User: The target is ATP synthase subunit delta from Listeria monocytogenes serotype 4b.

Target sequence: MSKDLEVAGRYANALFQVAQDKDLVDVFSEELTELKAALKANEDFVKLLENPTFTTEQKKNLASAVFEKINPTLRDFIYLLIDRSREDYLSVIADVYQKRVNDLNGVADADVYSVVPLSEQELTALSRVFATKMNKTKLNIQNHIDKSLLGGVKVVIGTRIYDDSLKTKLKDMERQIKA

Starting minibinder sequence: SPEAMIKLLKAMLERAERRLKALEEEMRKDNSRLIRFLYYFTKGIIKVLKELLEEYEEEEEEEEEE

The predicted pose of the binder on its target:
Amino acid sequence: MSKDLEVAGRYANALFQVAQDKDLVDVFSEELTELKAALKANEDFVKLLENPTFTTEQKKNLASAVFEKINPTLRDFIYLLIDRSREDYLSVIADVYQKRVNDLNGVADADVYSVVPLSEQELTALSRVFATKMNKTKLNIQNHIDKSLLGGVKVVIGTRIYDDSLKTKLKDMERQIKA
Amino acid sequence: SPEAMIKLLKAMLERAERRLKALEEEMRKDNSRLIRFLYYFTKGIIKVLKELLEEYEEEEEEEEEE
Repeated sequence: MSKDLEVAGRYANALFQVAQDKDLVDVFSEELTELKAALKANEDFVKLLENPTFTTEQKKNLASAVFEKINPTLRDFIYLLIDRSREDYLSVIADVYQKRVNDLNGVADADVYSVVPLSEQELTALSRVFATKMNKTKLNIQNHIDKSLLGGVKVVIGTRIYDDSLKTKLKDMERQIKA
Repeated sequence: SPEAMIKLLKAMLERAERRLKALEEEMRKDNSRLIRFLYYFTKGIIKVLKELLEEYEEEEEEEEEE
């Protein structure tokens, strides 16, 4: 499992380099996102492709019919994965590739916890504040509901936590009183 | 076994055709790039499954007649 991530990372970095050289970074990003959704919607087909009774050539023939609408360079990359018996890595490769795209564009992912759903206006304001704080261009925010916060918000970006919840403020006051 | 593969392929084909029908209905409401991609991807799967099923069924029938 951990070795799969290292191998997937090498493939993703190579794909990203090819994409940069051909000015196809955004094209591959869009197509990999769509492909990931398609594979998730068709998990039984993914399992069929992993069946060891199919030869490499049979797998490529199957792939040619399915990946017809994909950029030819990305399609050739998928054939390379099949040649190396790495086709099962494609979803993880897409994830690592997208991380490289985000890093290039100065984009960070954020999980925002709140007691009630935040409005679009509130999410936009949070994105601006924390993007500036993190020296990023933009934050991609996912809003999660966590009523245990009692109020306020908690923002998680990577390993960093910015907790302005009422729950934490009350805990901080409790510690000060006991100290 | 060929019989297990034929059964698997038939089940997969039925599910894929149901997904395709649902996608056709979704495309009437939301003709987004993603929905169109899912539609053509599923059409490709159906084509593959039909070709595989035909090959396995023909091979099995020929063996039984011999």

Advisor: All the structures and binding effects discussed here come from computation rather than measurement.

User: Tell me plainly whether the first trial, M5Q with G44S, helps or harms the binder's binding.

Advisor: It harms predicted binding. In helix 1, binder M5 grazes target L48, N51 and T53, and glutamine keeps only the light touches on N51 and T53. In helix 2, binder G44 skims target A65 and V66, while serine presses against V66. Binder R19 also trades its salt bridge with target D44 for a backbone hydrogen bond to A41. Adding polar groups beside greasy surfaces may be the cost, but neither mutation can be blamed individually. The starting design remains the reference.

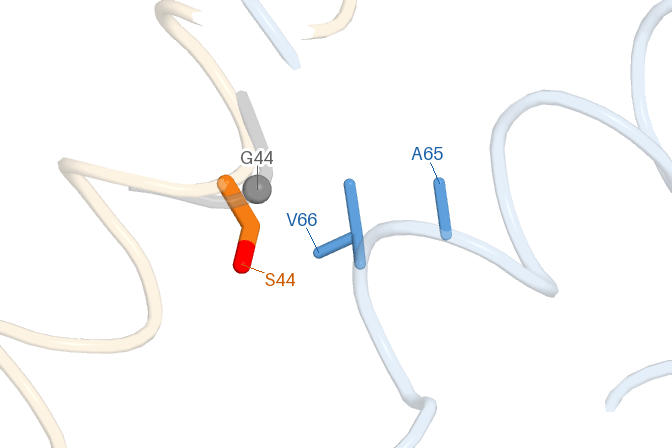
G44S is shown near target A65 and V66, with the old side chain in gray, the new one in orange and target residues in blue. Only one of the repeated predictions is pictured each time, with dashes for its possible hydrogen bonds; some don't hold up in repeat predictions, and the text doesn't count them.

User: What does L38Q do to the binder's affinity for the target?

Advisor: It lowers predicted affinity. Binder L38, in helix 2, rests on target A37 and A38, which glutamine only brushes. Binder R19 again swaps its salt bridge with target D44 for the bond to A41. The looser fit over the alanines may matter in this setting, though the cause is uncertain. The reference stays.

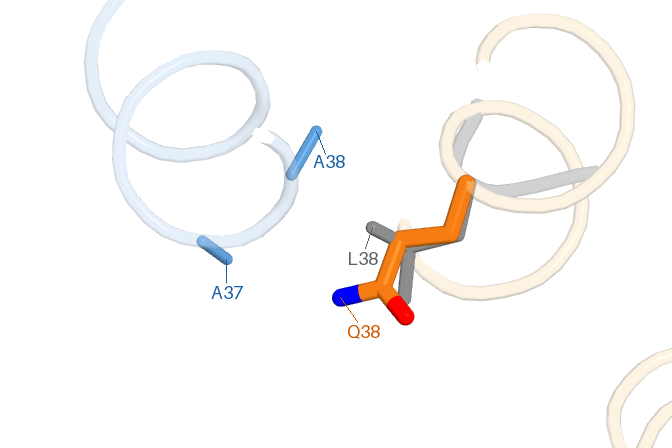
L38Q is shown beside target A37 and A38.

User: Predict the direction in which R33Q shifts affinity.

Advisor: Neither direction; affinity is likely unchanged. Binder R33, in helix 2, forms salt bridges with target E30 and E34, and glutamine hydrogen-bonds to the same glutamates. A neutral donor appears able to stand in for the positive charge. The reference keeps R33.

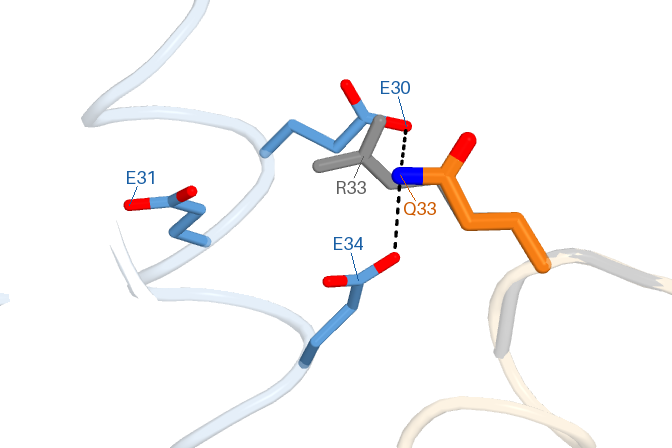
R33Q is shown with target E30, E31 and E34.

User: Should I expect V48G to boost binding?

Advisor: Yes, a boost is likely. Binder V48, in helix 2, sits against target L62, whereas glycine has only glancing contact with L62 and A65. Some contacts disappear, including binder R19's salt bridge with target D44, but binder M5 now reaches target F54, binder F41 meets target F45, and binder K47 meets target A65. Glycine usually destabilizes a helix, so I infer that removing the valine lets the surfaces settle together well enough to compensate. V48G enters the reference.

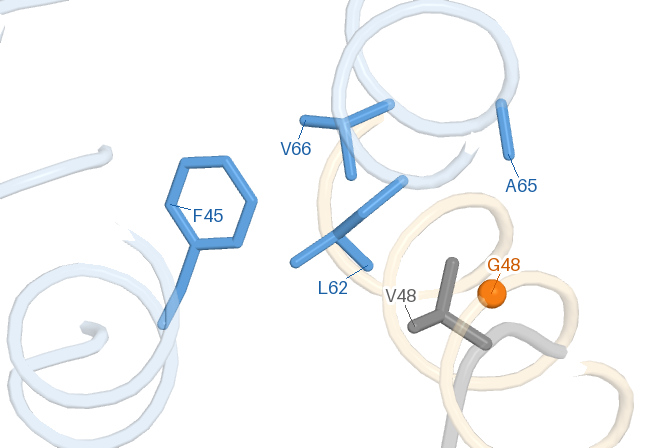
V48G is shown with target F45, L62, A65 and V66.

User: Do F37Y and I45L together help or harm binding?

Advisor: Neither, really, according to the predictions. Both lie in helix 2. Tyrosine at binder position 37 covers target E34, L35, A38 and I70, just as phenylalanine does, and leucine at 45 keeps isoleucine's contacts with target N42 and F45. Similar side chains filling the same spaces plausibly explain the tie. Neither mutation is kept.

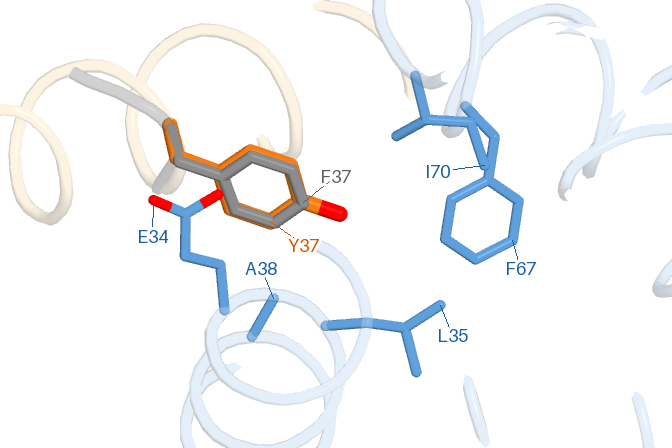
F37Y is shown among target E34, L35, A38, F67 and I70.

User: What do R33S and F41V do to affinity?

Advisor: They lower it in the model. Binder F41, in the middle of helix 2, nestles among target L35, A38, N42, F45, V66 and F67, but valine reaches only A38 and V66. Serine at binder position 33 replaces the salt bridges to target E30 and E34 with a hydrogen bond to E34. An underfilled hydrophobic pocket is a reasonable suspect, although the shorter polar side chain could also contribute. The reference is unchanged.

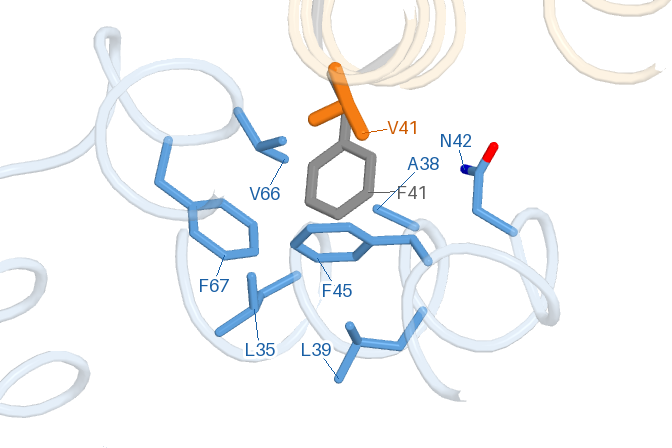
F41V is shown among target L35, A38, L39, N42, F45, V66 and F67.

User: Which way do E60L and E61A shift affinity?

Advisor: Neither way; it is expected to hold. These binder positions lie toward the end of helix 2 and have no lasting contact with the target before or after. Removing their negative charges seems to matter little, and the reference keeps both glutamates.

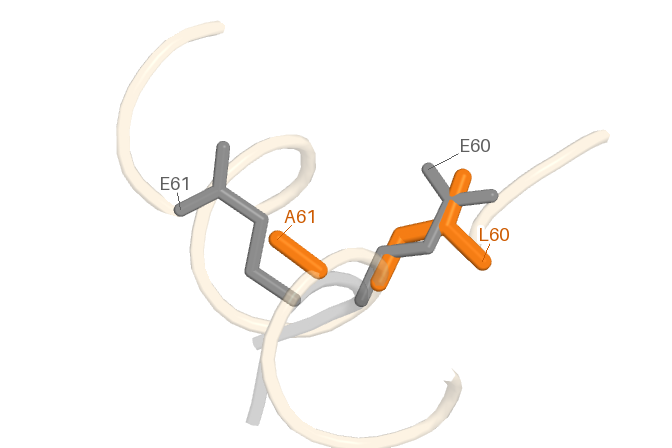
E60L and E61A are shown, with no target residue close enough to be drawn.

User: Should I expect a boost from E55R?

Advisor: No, expect no change. Binder E55, in helix 2, hydrogen-bonds to target Q58, while arginine finds no consistent partner. That bond apparently contributes little, perhaps because water can satisfy the same groups. E55 stays in the reference.

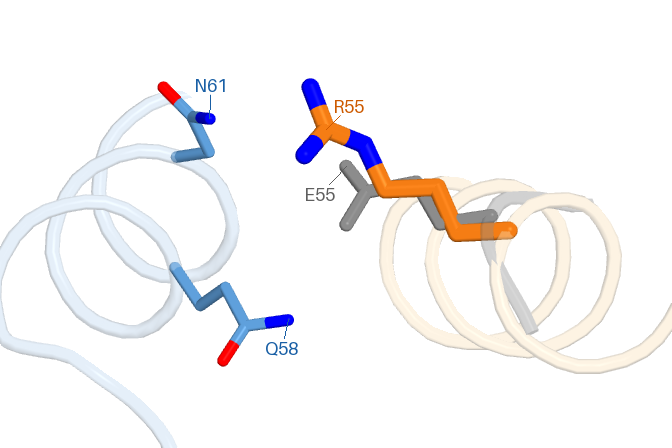
E55R is shown near target Q58 and N61.

User: Tell me whether L34M helps or harms binding.

Advisor: Neither, as modelled. Binder L34, in helix 2, leans on target E34. The longer, more flexible methionine keeps that contact and extends to target A37, but the extra surface seems too slight to matter. The mutation is not carried forward.

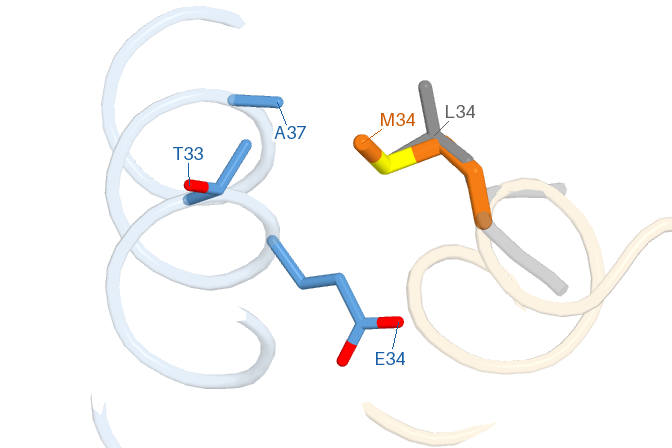
L34M is shown with target T33, E34 and A37.

User: What happens to affinity with Y40N and I45F?

Advisor: Predicted affinity rises. Both positions are in helix 2. Binder I45 touches target N42 and F45, whereas phenylalanine there spans target D44, F45, L62 and V66. Asparagine at binder position 40 lies against target K69, as tyrosine does, and binder R19 gains a hydrogen bond to the backbone of target A41. The ring plausibly fills the hydrophobic patch better, reaching the L62 that binder V48 used to cover, but the gain can only be assigned to the pair. Both join V48G in the reference.

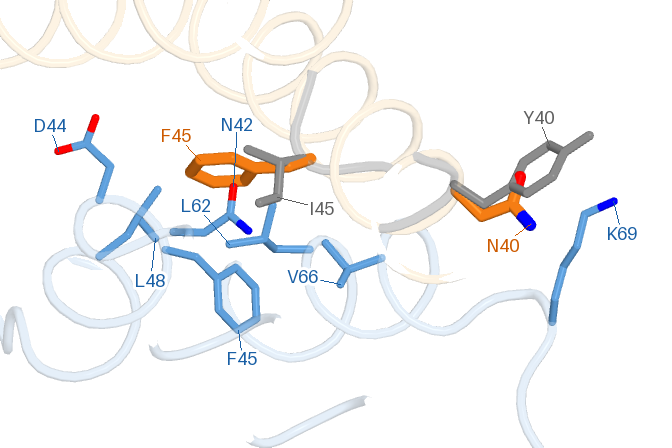
I45F and Y40N are shown with target N42, D44, F45, L48, L62, V66 and K69.

User: Predict which way M12W moves affinity.

Advisor: It likely stays where it is. Binder M12, in helix 1, lies against target D44 and L48. Tryptophan keeps both, hydrogen-bonds to D44, and also reaches target K47 and F54. The contacts do not explain why this broader footprint brings no gain. The reference retains M12.

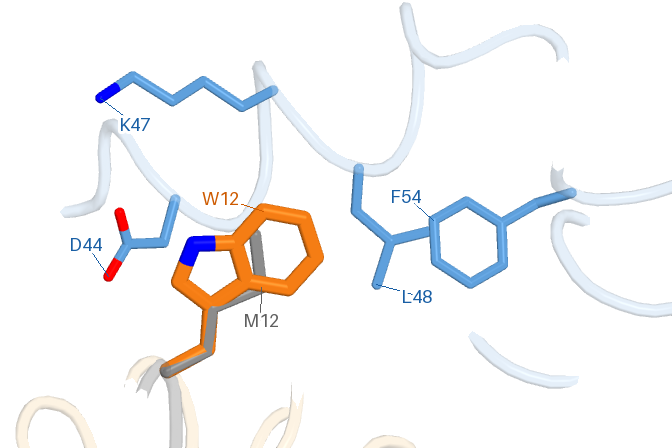
M12W is shown with target D44, K47, L48 and F54.

User: Should I expect L38Q with E51A to boost binding?

Advisor: No, little change is expected. In this reference, binder L38 contacts only target A38, and glutamine does likewise. Binder position 51, also in helix 2, has no stable target contact as either glutamate or alanine. Binder R19 loses its bond to target A41.

L38Q alone lowers predicted affinity in the starting design, so its cost may depend on how the binder sits, or E51A may offset it. Neither mutation is adopted.

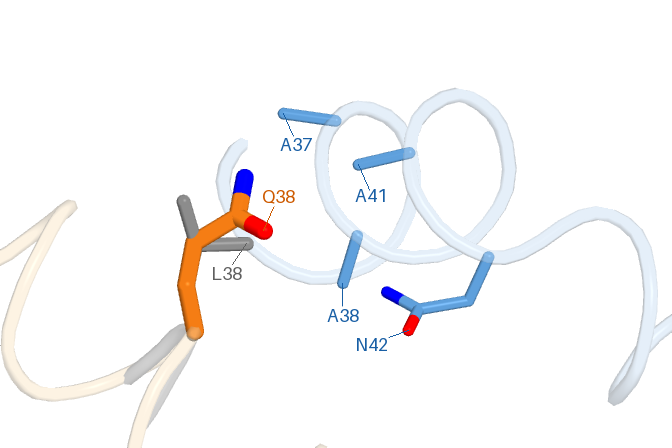
L38Q is shown with target A37, A38, A41 and N42.

User: Does L38I help or harm?

Advisor: Neither, by the prediction. Isoleucine keeps the binder's contact with target A38 and adds A37. Nearby, binder F41 picks up target L35 and L39, and binder T42 hydrogen-bonds to target N42. These additions bring no clear benefit, for reasons the contacts leave open. The reference keeps L38.

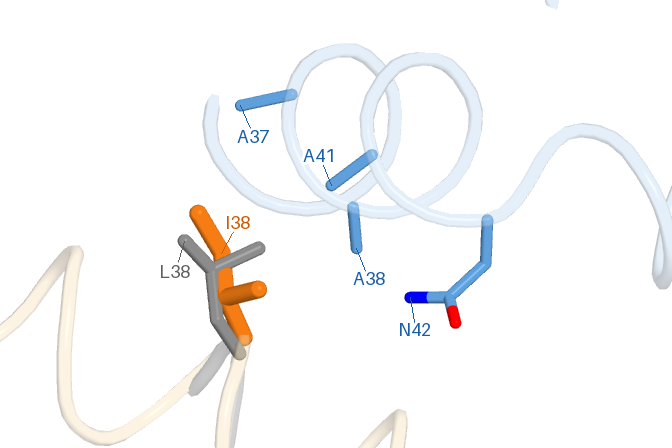
L38I is shown beside target A37, A38, A41 and N42.

User: What does L8M do to affinity?

Advisor: Nothing meaningful; computed affinity holds steady. Binder L8, in helix 1, just brushes target N51. Methionine instead settles against target F54, and binder L9 gains contact with target L48. Other binder residues already cover F54, which may leave little to gain. The reference stays as it is.

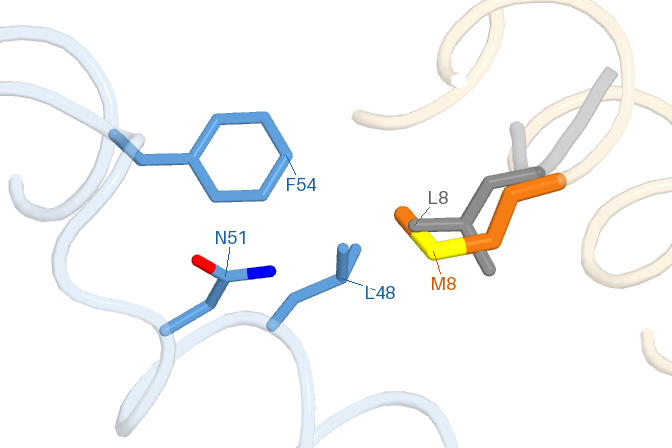
L8M is shown with target L48, N51 and F54.

User: In which direction does I35V shift affinity?

Advisor: Probably neither, going by the model. Binder position 35 is in helix 2, and neither isoleucine nor the slightly smaller valine makes sustained contact with the target. The mutation is left out.

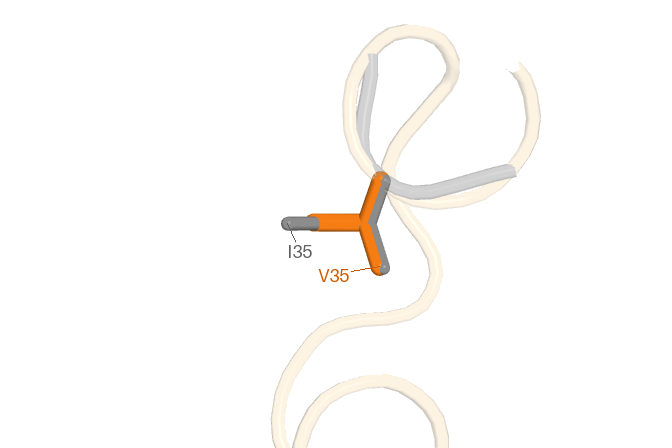
I35V is shown, with no target residue near enough to be drawn.

User: Which design is best overall, and what does this target want from a binder?

Advisor: The best design carries Y40N, I45F and V48G. It is predicted to bind better than the starting design, and its interface is modelled with confidence.

Final sequence: SPEAMIKLLKAMLERAERRLKALEEEMRKDNSRLIRFLYNFTKGFIKGLKELLEEYEEEEEEEEEE

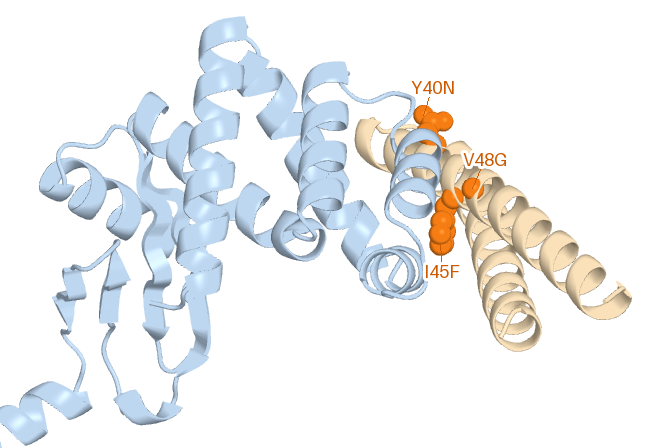
The whole final complex is shown with the target in pale blue, the binder in pale orange and the side chains that differ from the start as orange spheres.

The predictions favor an aromatic stripe along binder helix 2. Binder F37 covers target L35, A38 and I70, binder F41 sits among target A38, F45, V66 and F67, and binder F45 reaches target F45, L62 and V66. Tyrosine at 37 is tolerated alongside I45L, and phenylalanine at 45 is favored together with N40. Next to this stripe, glycine beats valine at binder position 48, apparently by leaving room. Hydrophobic binder residues M5, L9, M12, L52 and Y56 cover the patch around target L48 and F54.

Around that core, the modelled interface pairs polar target groups with long donor side chains. Binder R15 meets target D44, binder R19 bonds to target A41 and N42, and binder R33 engages target E30 and E34, where glutamine also serves.

The predictions argue against shortening binder F41 and R33 together, and against combining M5Q with G44S. Glutamine at binder position 38 is unfavorable in one setting and tolerated in another, making leucine or isoleucine safer. Extra contacts at binder positions 8, 12 and 34 bring no predicted gain, nor do the mutations tried away from the interface.